Q: A lone tryptophan sits on a strand beside a mostly helical patch of the target, a SWIM-type domain-containing protein from an Actinomycetota bacterium. How does a 66-residue minibinder meet that surface?

The target: MHDQFSAPTPARTSTGQDGQPESKRIPEYHLRGLGILTISAQEILESYRGGGHWLVPSGTDPSKSYEVRVGTRPDRNRCECRGWDSHRHCSHLVAASRVAKASAVCDSCGKRCWQHDLVEVQEDDGLLSWHEGDRLCRSCVRDGAWA

The starting binder: QRISEERRREIAYIIQSLRRIYPMLQGGSERAVRAIEEALRRLARGEDISEETIRRLMRLVIILEA

This is the structural model for those sequences.
Amino acid sequence: MHDQFSAPTPARTSTGQDGQPESKRIPEYHLRGLGILTISAQEILESYRGGGHWLVPSGTDPSKSYEVRVGTRPDRNRCECRGWDSHRHCSHLVAASRVAKASAVCDSCGKRCWQHDLVEVQEDDGLLSWHEGDRLCRSCVRDGAWA
Amino acid sequence: QRISEERRREIAYIIQSLRRIYPMLQGGSERAVRAIEEALRRLARGEDISEETIRRLMRLVIILEA
């Protein structure tokens, strides 16, 4: 059996697409942001310090990270990198925004977790101090269920 | 085995998703593109992939598609 896998077509659209606005083409800084996310999503998640503050590794210098603020609205976003200073968009904000969207704080222990890893409490349990609607990480669910 | 079938379905979903995501990474990060290509190559060949690797790839798919 030979290797059937081949690289797919590049992500960007041909410039020959008539009637299509420029906004359909994915900007290079966005592609770089997804690249940072591919390599470093867990590191970014673990860097969360509350208030929408994250650390995002540099795409070019593995020893350097940038402070990024992901606000509740786009006008509150910030990154300390030069690209943000110059253009008000950057790869670091793209990566941090995706981590922020894909994660939430555990209502029991306060740790920032991937949303896929959180379990929603279905009904109150007075012995465990959980309330319906709370989202808990698996460690807290496991500890509480057998506590 | 039932466990083997569930693992096969997870791997198939990951492959399908990574192929859909892969074009979105081109032109951005060569390192990320190579990581995805290698993962797809190994999965397509049926090579042994650890449960930790499968879990990491599943989370990556979810995050990149969010």

A: Every structure and outcome here comes from computation rather than measurement. The binder's first helix puts Leu25 against target Leu34, and its second lies along target Gly35, Thr38 and Ile39. Its third reaches target Leu37, His116, Asp117 and that tryptophan, Trp114. Each step makes one change to the template, meaning the best design so far.

Q: Does Ala66Gln leave binding unchanged?

A: No, predicted binding goes up. At the binder's C-terminus, alanine makes a backbone hydrogen bond to target Lys101. Glutamine instead rests against target Ala102, perhaps helped by its longer reach. Gln66 joins the template.

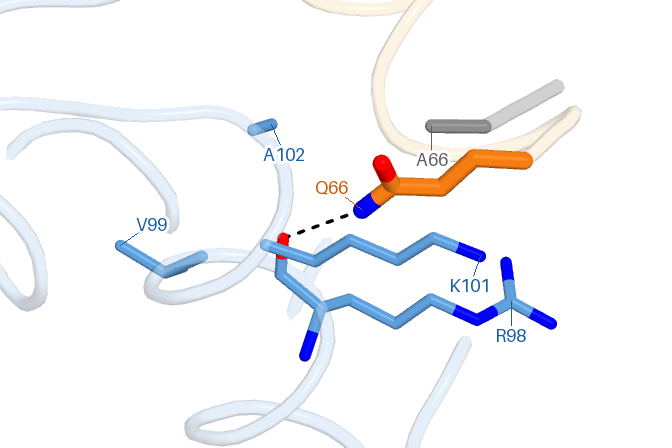
Ala66Gln, with the old side chain gray, the new one orange, and target Arg98, Val99, Lys101 and Ala102 blue. Throughout, dashed lines are the polar contacts of just the one model drawn; some don't hold up in repeat predictions, and the text doesn't count them.

Q: Would you expect Gln16Arg to improve, impair or maintain binding?

A: It likely maintains it. Neither side chain at this first-helix position keeps a steady contact with the target, so the template retains glutamine.

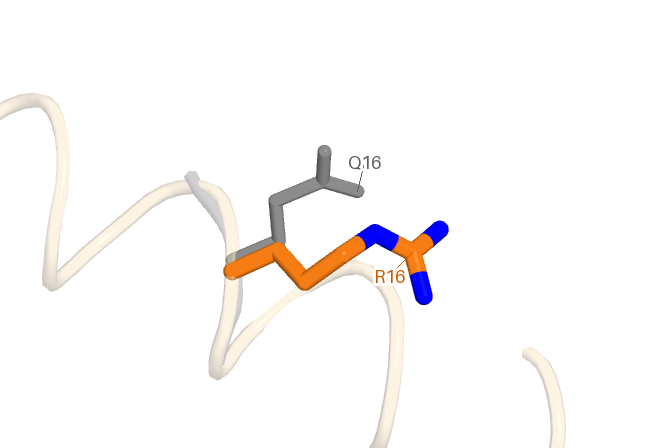
Gln16Arg, with no target residue close enough to draw.

Q: How does Ile63Leu change affinity?

A: It probably raises it, and Leu63 is carried forward. Both residues lie against target Leu37 and Trp114 and make a backbone hydrogen bond to target Arg98. Leucine also packs against that arginine, although binder Ile62 loses target His116 and binder Leu64 loses target Leu37. A nonpolar side chain without a branch next to the backbone may sit better in this part of the third helix.

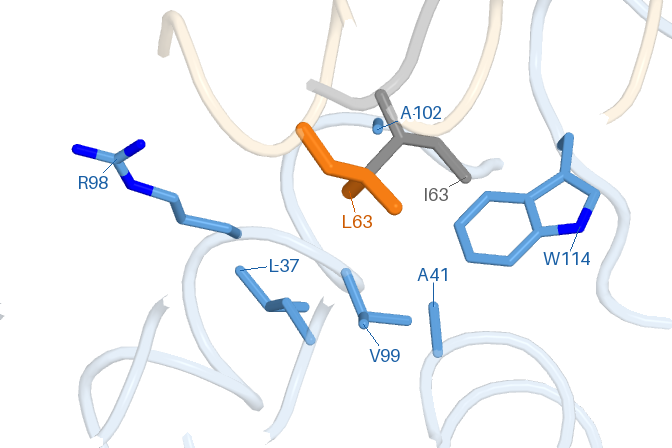
Ile63Leu among target Leu37, Arg98 and Trp114.

Q: Does Leu63Lys reduce the binder's hold?

A: Yes, the predicted hold is greatly reduced. Leucine's contacts with target Leu37, Arg98 and Trp114 give way to a complex that cannot be modelled with confidence. A charge is plausibly costly in this largely nonpolar spot.

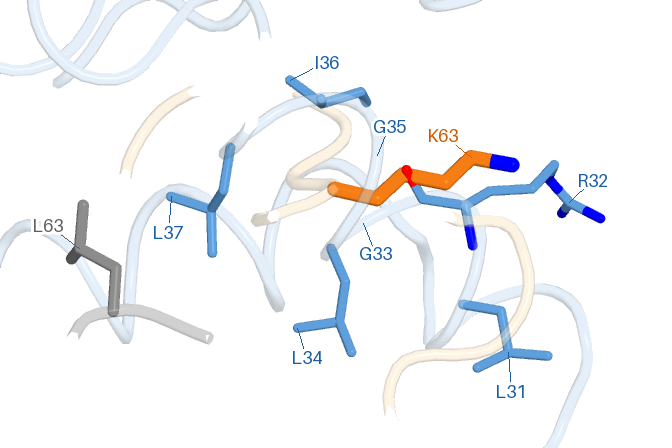
Leu63Lys laid onto the template's pose, with target Leu31, Leu34 and Leu37.

Q: Can you tell me whether Arg55Leu improves or worsens binding?

A: It is predicted to worsen it sharply. Arginine, on the third helix, sits near target Arg138, so removing a like charge might seem helpful. Yet the binder adopts a different pose, with leucine against target Lys24 and Ile26. These contacts do not readily explain the loss.

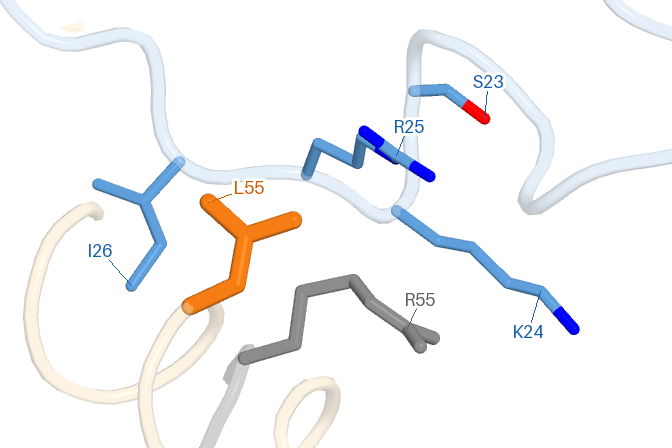
Arg55Leu, with the old binder laid onto the new pose, near target Lys24 and Ile26.

Q: Is binding the same with Gln66Trp?

A: No, computed binding goes down. In the current template the terminal glutamine leans on target Arg98, and tryptophan does the same. The large ring finds no additional partner, though why it fares worse is unclear.

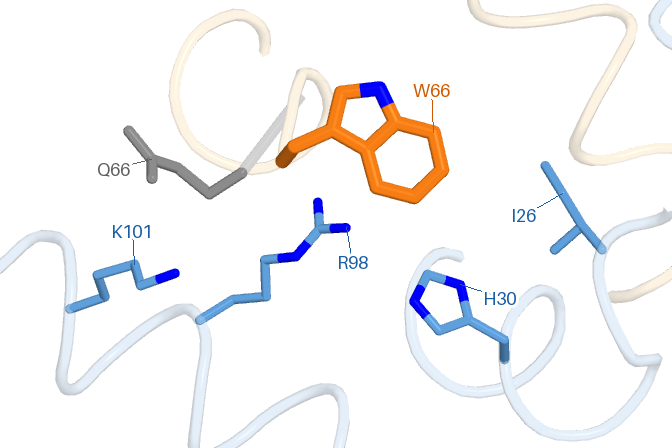
Gln66Trp near target Ile26, His30, Arg98 and Lys101.

Q: What is your estimate for Ala32Pro?

A: It likely impairs binding severely. Both residues sit against target Gly35 and Thr38, and binder Leu64 even regains target Leu37. Proline lacks the backbone amide hydrogen that a helix uses, so it may strain the second helix just where it meets the target.

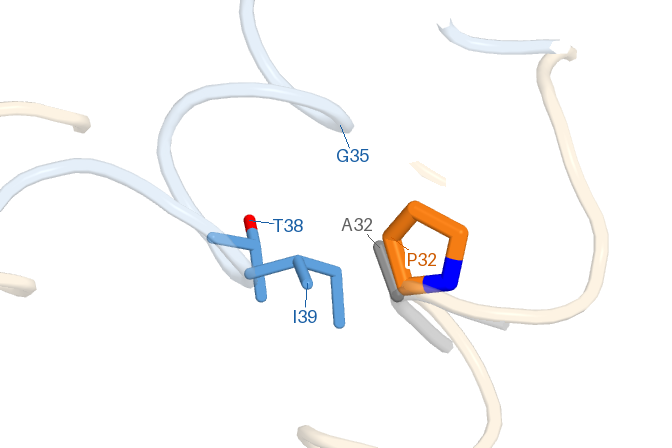
Ala32Pro beside target Gly35, Thr38 and Ile39.

Q: What does Leu25Val do to affinity?

A: It probably lowers it a great deal. Valine still touches target Leu34, and binder Met24, Ser29 and Leu64 pick up target Leu34, Gly35 and Leu37, respectively. More contacts need not mean a better fit, and the shorter valine may fill leucine's space poorly.

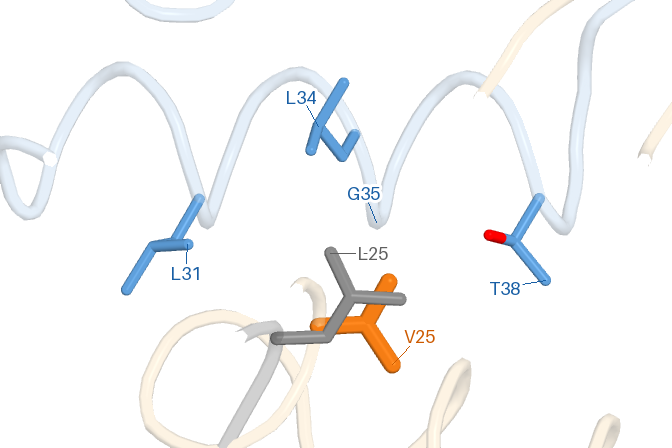
Leu25Val facing target Leu31, Leu34, Gly35 and Thr38.

Q: Does Ile36Phe loosen the hold on the target?

A: Yes, the modelled hold is far weaker. Isoleucine on the second helix meets target Thr38, whereas the phenylalanine variant has no reliable placement. The ring may be too bulky for the gap between the helices.

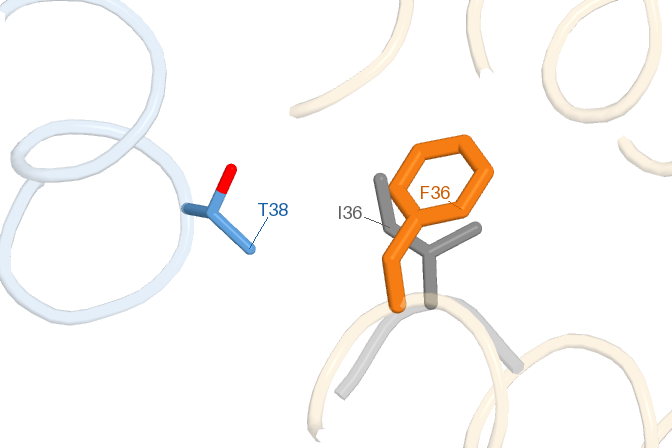
Ile36Phe with target Thr38.

Q: Is binding better or worse with Arg59Ile?

A: It is predicted to be better. Arginine on the third helix lies against target Trp114 and His116 and forms a salt bridge with target Asp117. Isoleucine gives up the bridge but keeps both ring contacts, suggesting that compact nonpolar packing is worth more here than the charge pair. Ile59 enters the template.

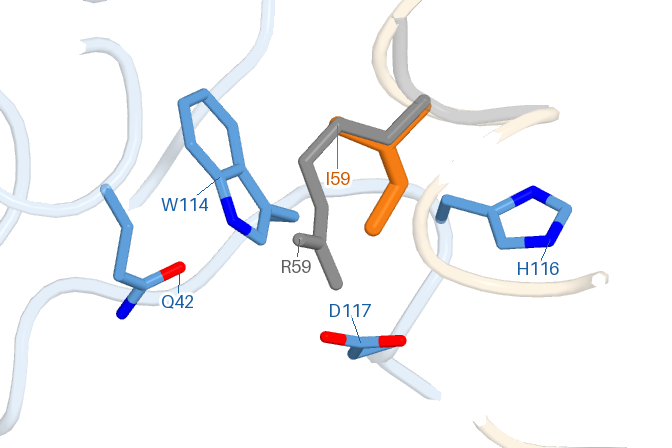
Arg59Ile beside target Trp114, His116 and Asp117.

Q: Does Leu63Ala leave binding unchanged?

A: Yes, predicted binding is about the same. Alanine keeps target Leu37 and the backbone hydrogen bond to target Arg98, but no longer packs against that arginine or Trp114. Binder Met24 gains target Leu34 and binder Leu64 gains target Leu37, which may compensate. The template keeps leucine, although its bulk appears dispensable.

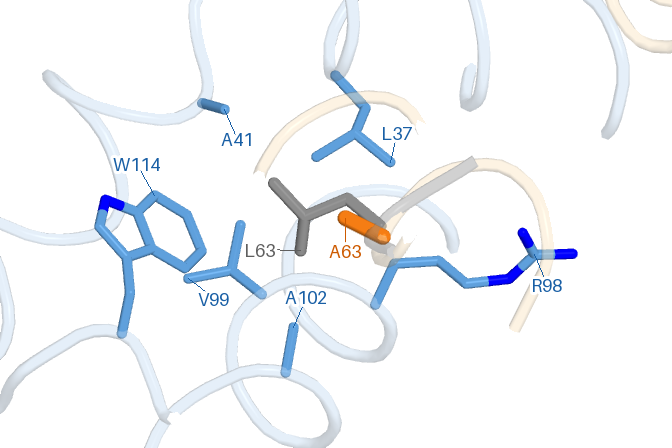
Leu63Ala among target Leu37, Arg98 and Trp114.

Q: Should Ala12Pro improve, impair or maintain binding?

A: It likely maintains it, and the template stays as it is. Neither residue at this first-helix position steadily touches the target, which may be why proline is tolerated. Elsewhere, binder Arg7 gains a hydrogen bond to target His116 but also approaches the like charge of target Arg138.

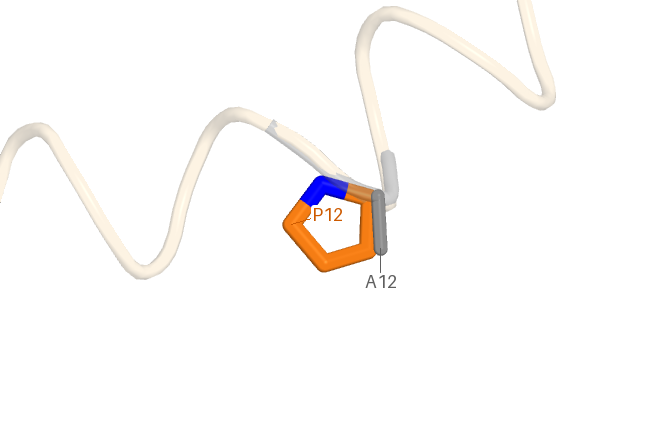
Ala12Pro, with no target residue near enough to show.

Q: How does Met24Ile affect affinity?

A: It probably leaves it much the same. Methionine on the first helix rests on target Ile26 and Leu31, which isoleucine only grazes. Binder Leu64 picks up target Leu37, possibly offsetting that loss. Methionine stays.

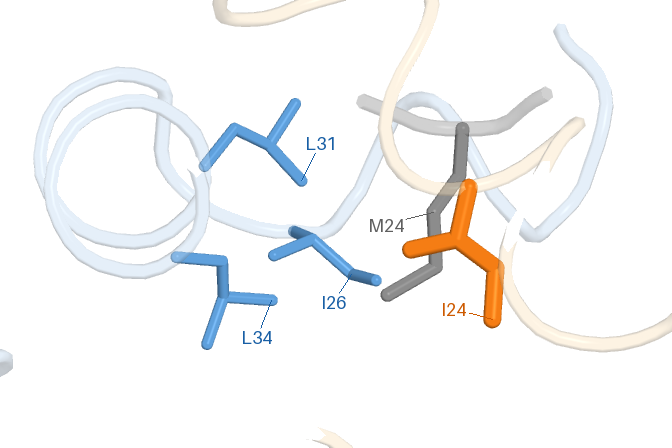
Met24Ile near target Ile26, Leu31 and Leu34.

Q: Does Met58Tyr weaken the binder's grip?

A: No, the computed grip is essentially unaffected. Either side chain reaches target His116 from the third helix, so the ring seems to offer no advantage. The change is not kept.

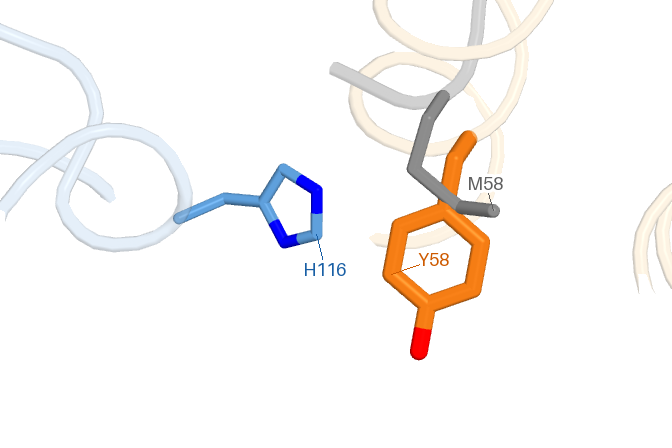
Met58Tyr next to target His116.

Q: Can you say whether Leu25Glu helps or hurts binding?

A: It is expected to hurt it badly. Leucine's contact with target Leu34 disappears, and glutamate finds no lasting partner. The pose shifts, and binder Met24 loses target Ile26. Taken with valine, this suggests that the position needs both leucine's shape and its nonpolar character.

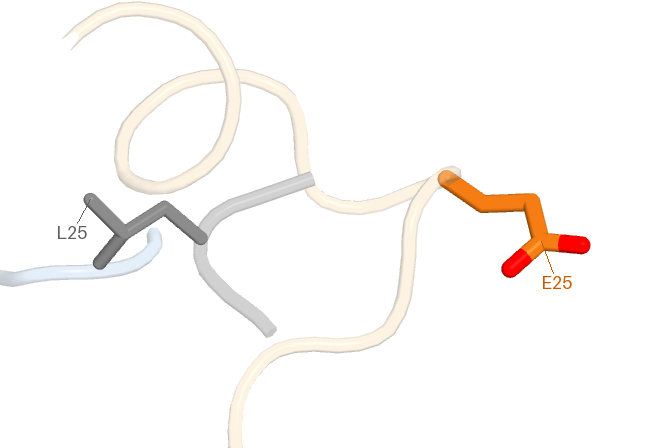
Leu25Glu, with the old binder laid onto the new pose and no target residue close enough to draw.

Q: Does binding stay level with Gly28Asp?

A: No, modelled binding goes down. Glycine at the end of the first helix just brushes target Leu31 and Arg32. Aspartate makes fuller contact with Leu31 but brings its negative charge near target Glu28, and repulsion is a plausible cause.

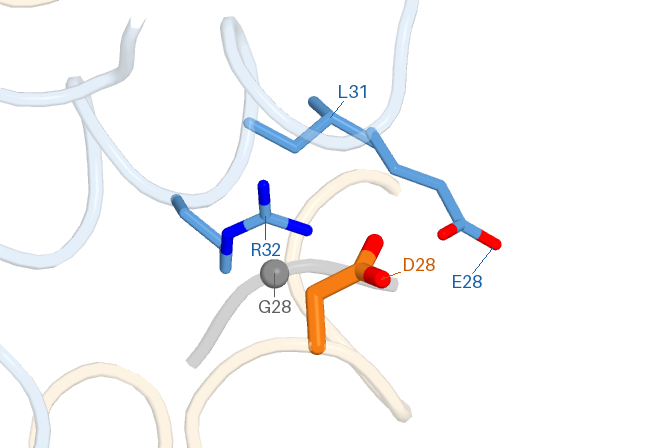
Gly28Asp near target Glu28, Leu31 and Arg32.

Q: What would you estimate for Leu60Ile?

A: It likely maintains binding. Leucine on the third helix sits against target Thr38, while isoleucine only skims it. The lighter contact appears tolerable, and leucine remains in the template.

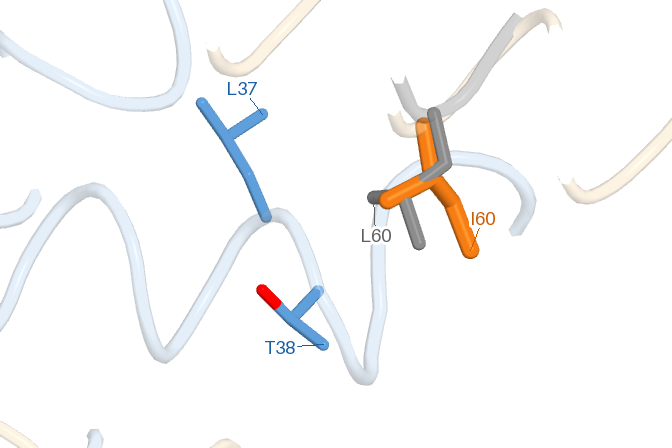
Leu60Ile beside target Leu37 and Thr38.

Q: Which design comes out best overall?

A: The one carrying Arg59Ile, Ile63Leu and Ala66Gln. It is predicted to bind far better than the starting binder, and its interface is modelled with confidence.

Its sequence: QRISEERRREIAYIIQSLRRIYPMLQGGSERAVRAIEEALRRLARGEDISEETIRRLMILVILLEQ

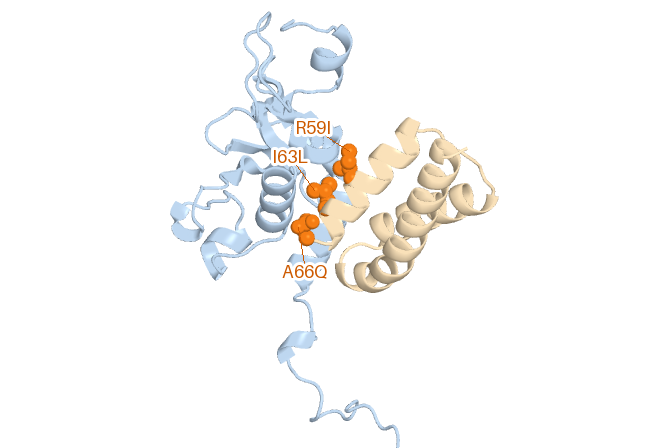
The whole final complex, with the target pale blue, the binder pale orange, and the side chains that differ from the start as orange spheres.

Q: So what does this target want from a binder?

A: The predictions favor closely fitted nonpolar side chains along the target helix bearing Leu34, Gly35 and Thr38. On the binder, that means leucine at 25, a small helix-friendly alanine at 32 and isoleucine at 36. Around target Trp114, they favor isoleucine over arginine at binder position 59, and leucine or alanine at 63, whose backbone hydrogen bonds to target Arg98. At 66, glutamine is preferred to alanine or tryptophan. Binder Arg55 is worth keeping, and in the final model it forms a salt bridge with target Asp117.

Binder positions 12, 16, 24, 58 and 60 each tolerate the one alternative tried. The predictions argue against valine or glutamate at 25, a negative charge at 28, proline at 32, an aromatic ring at 36, leucine at 55 and lysine at 63.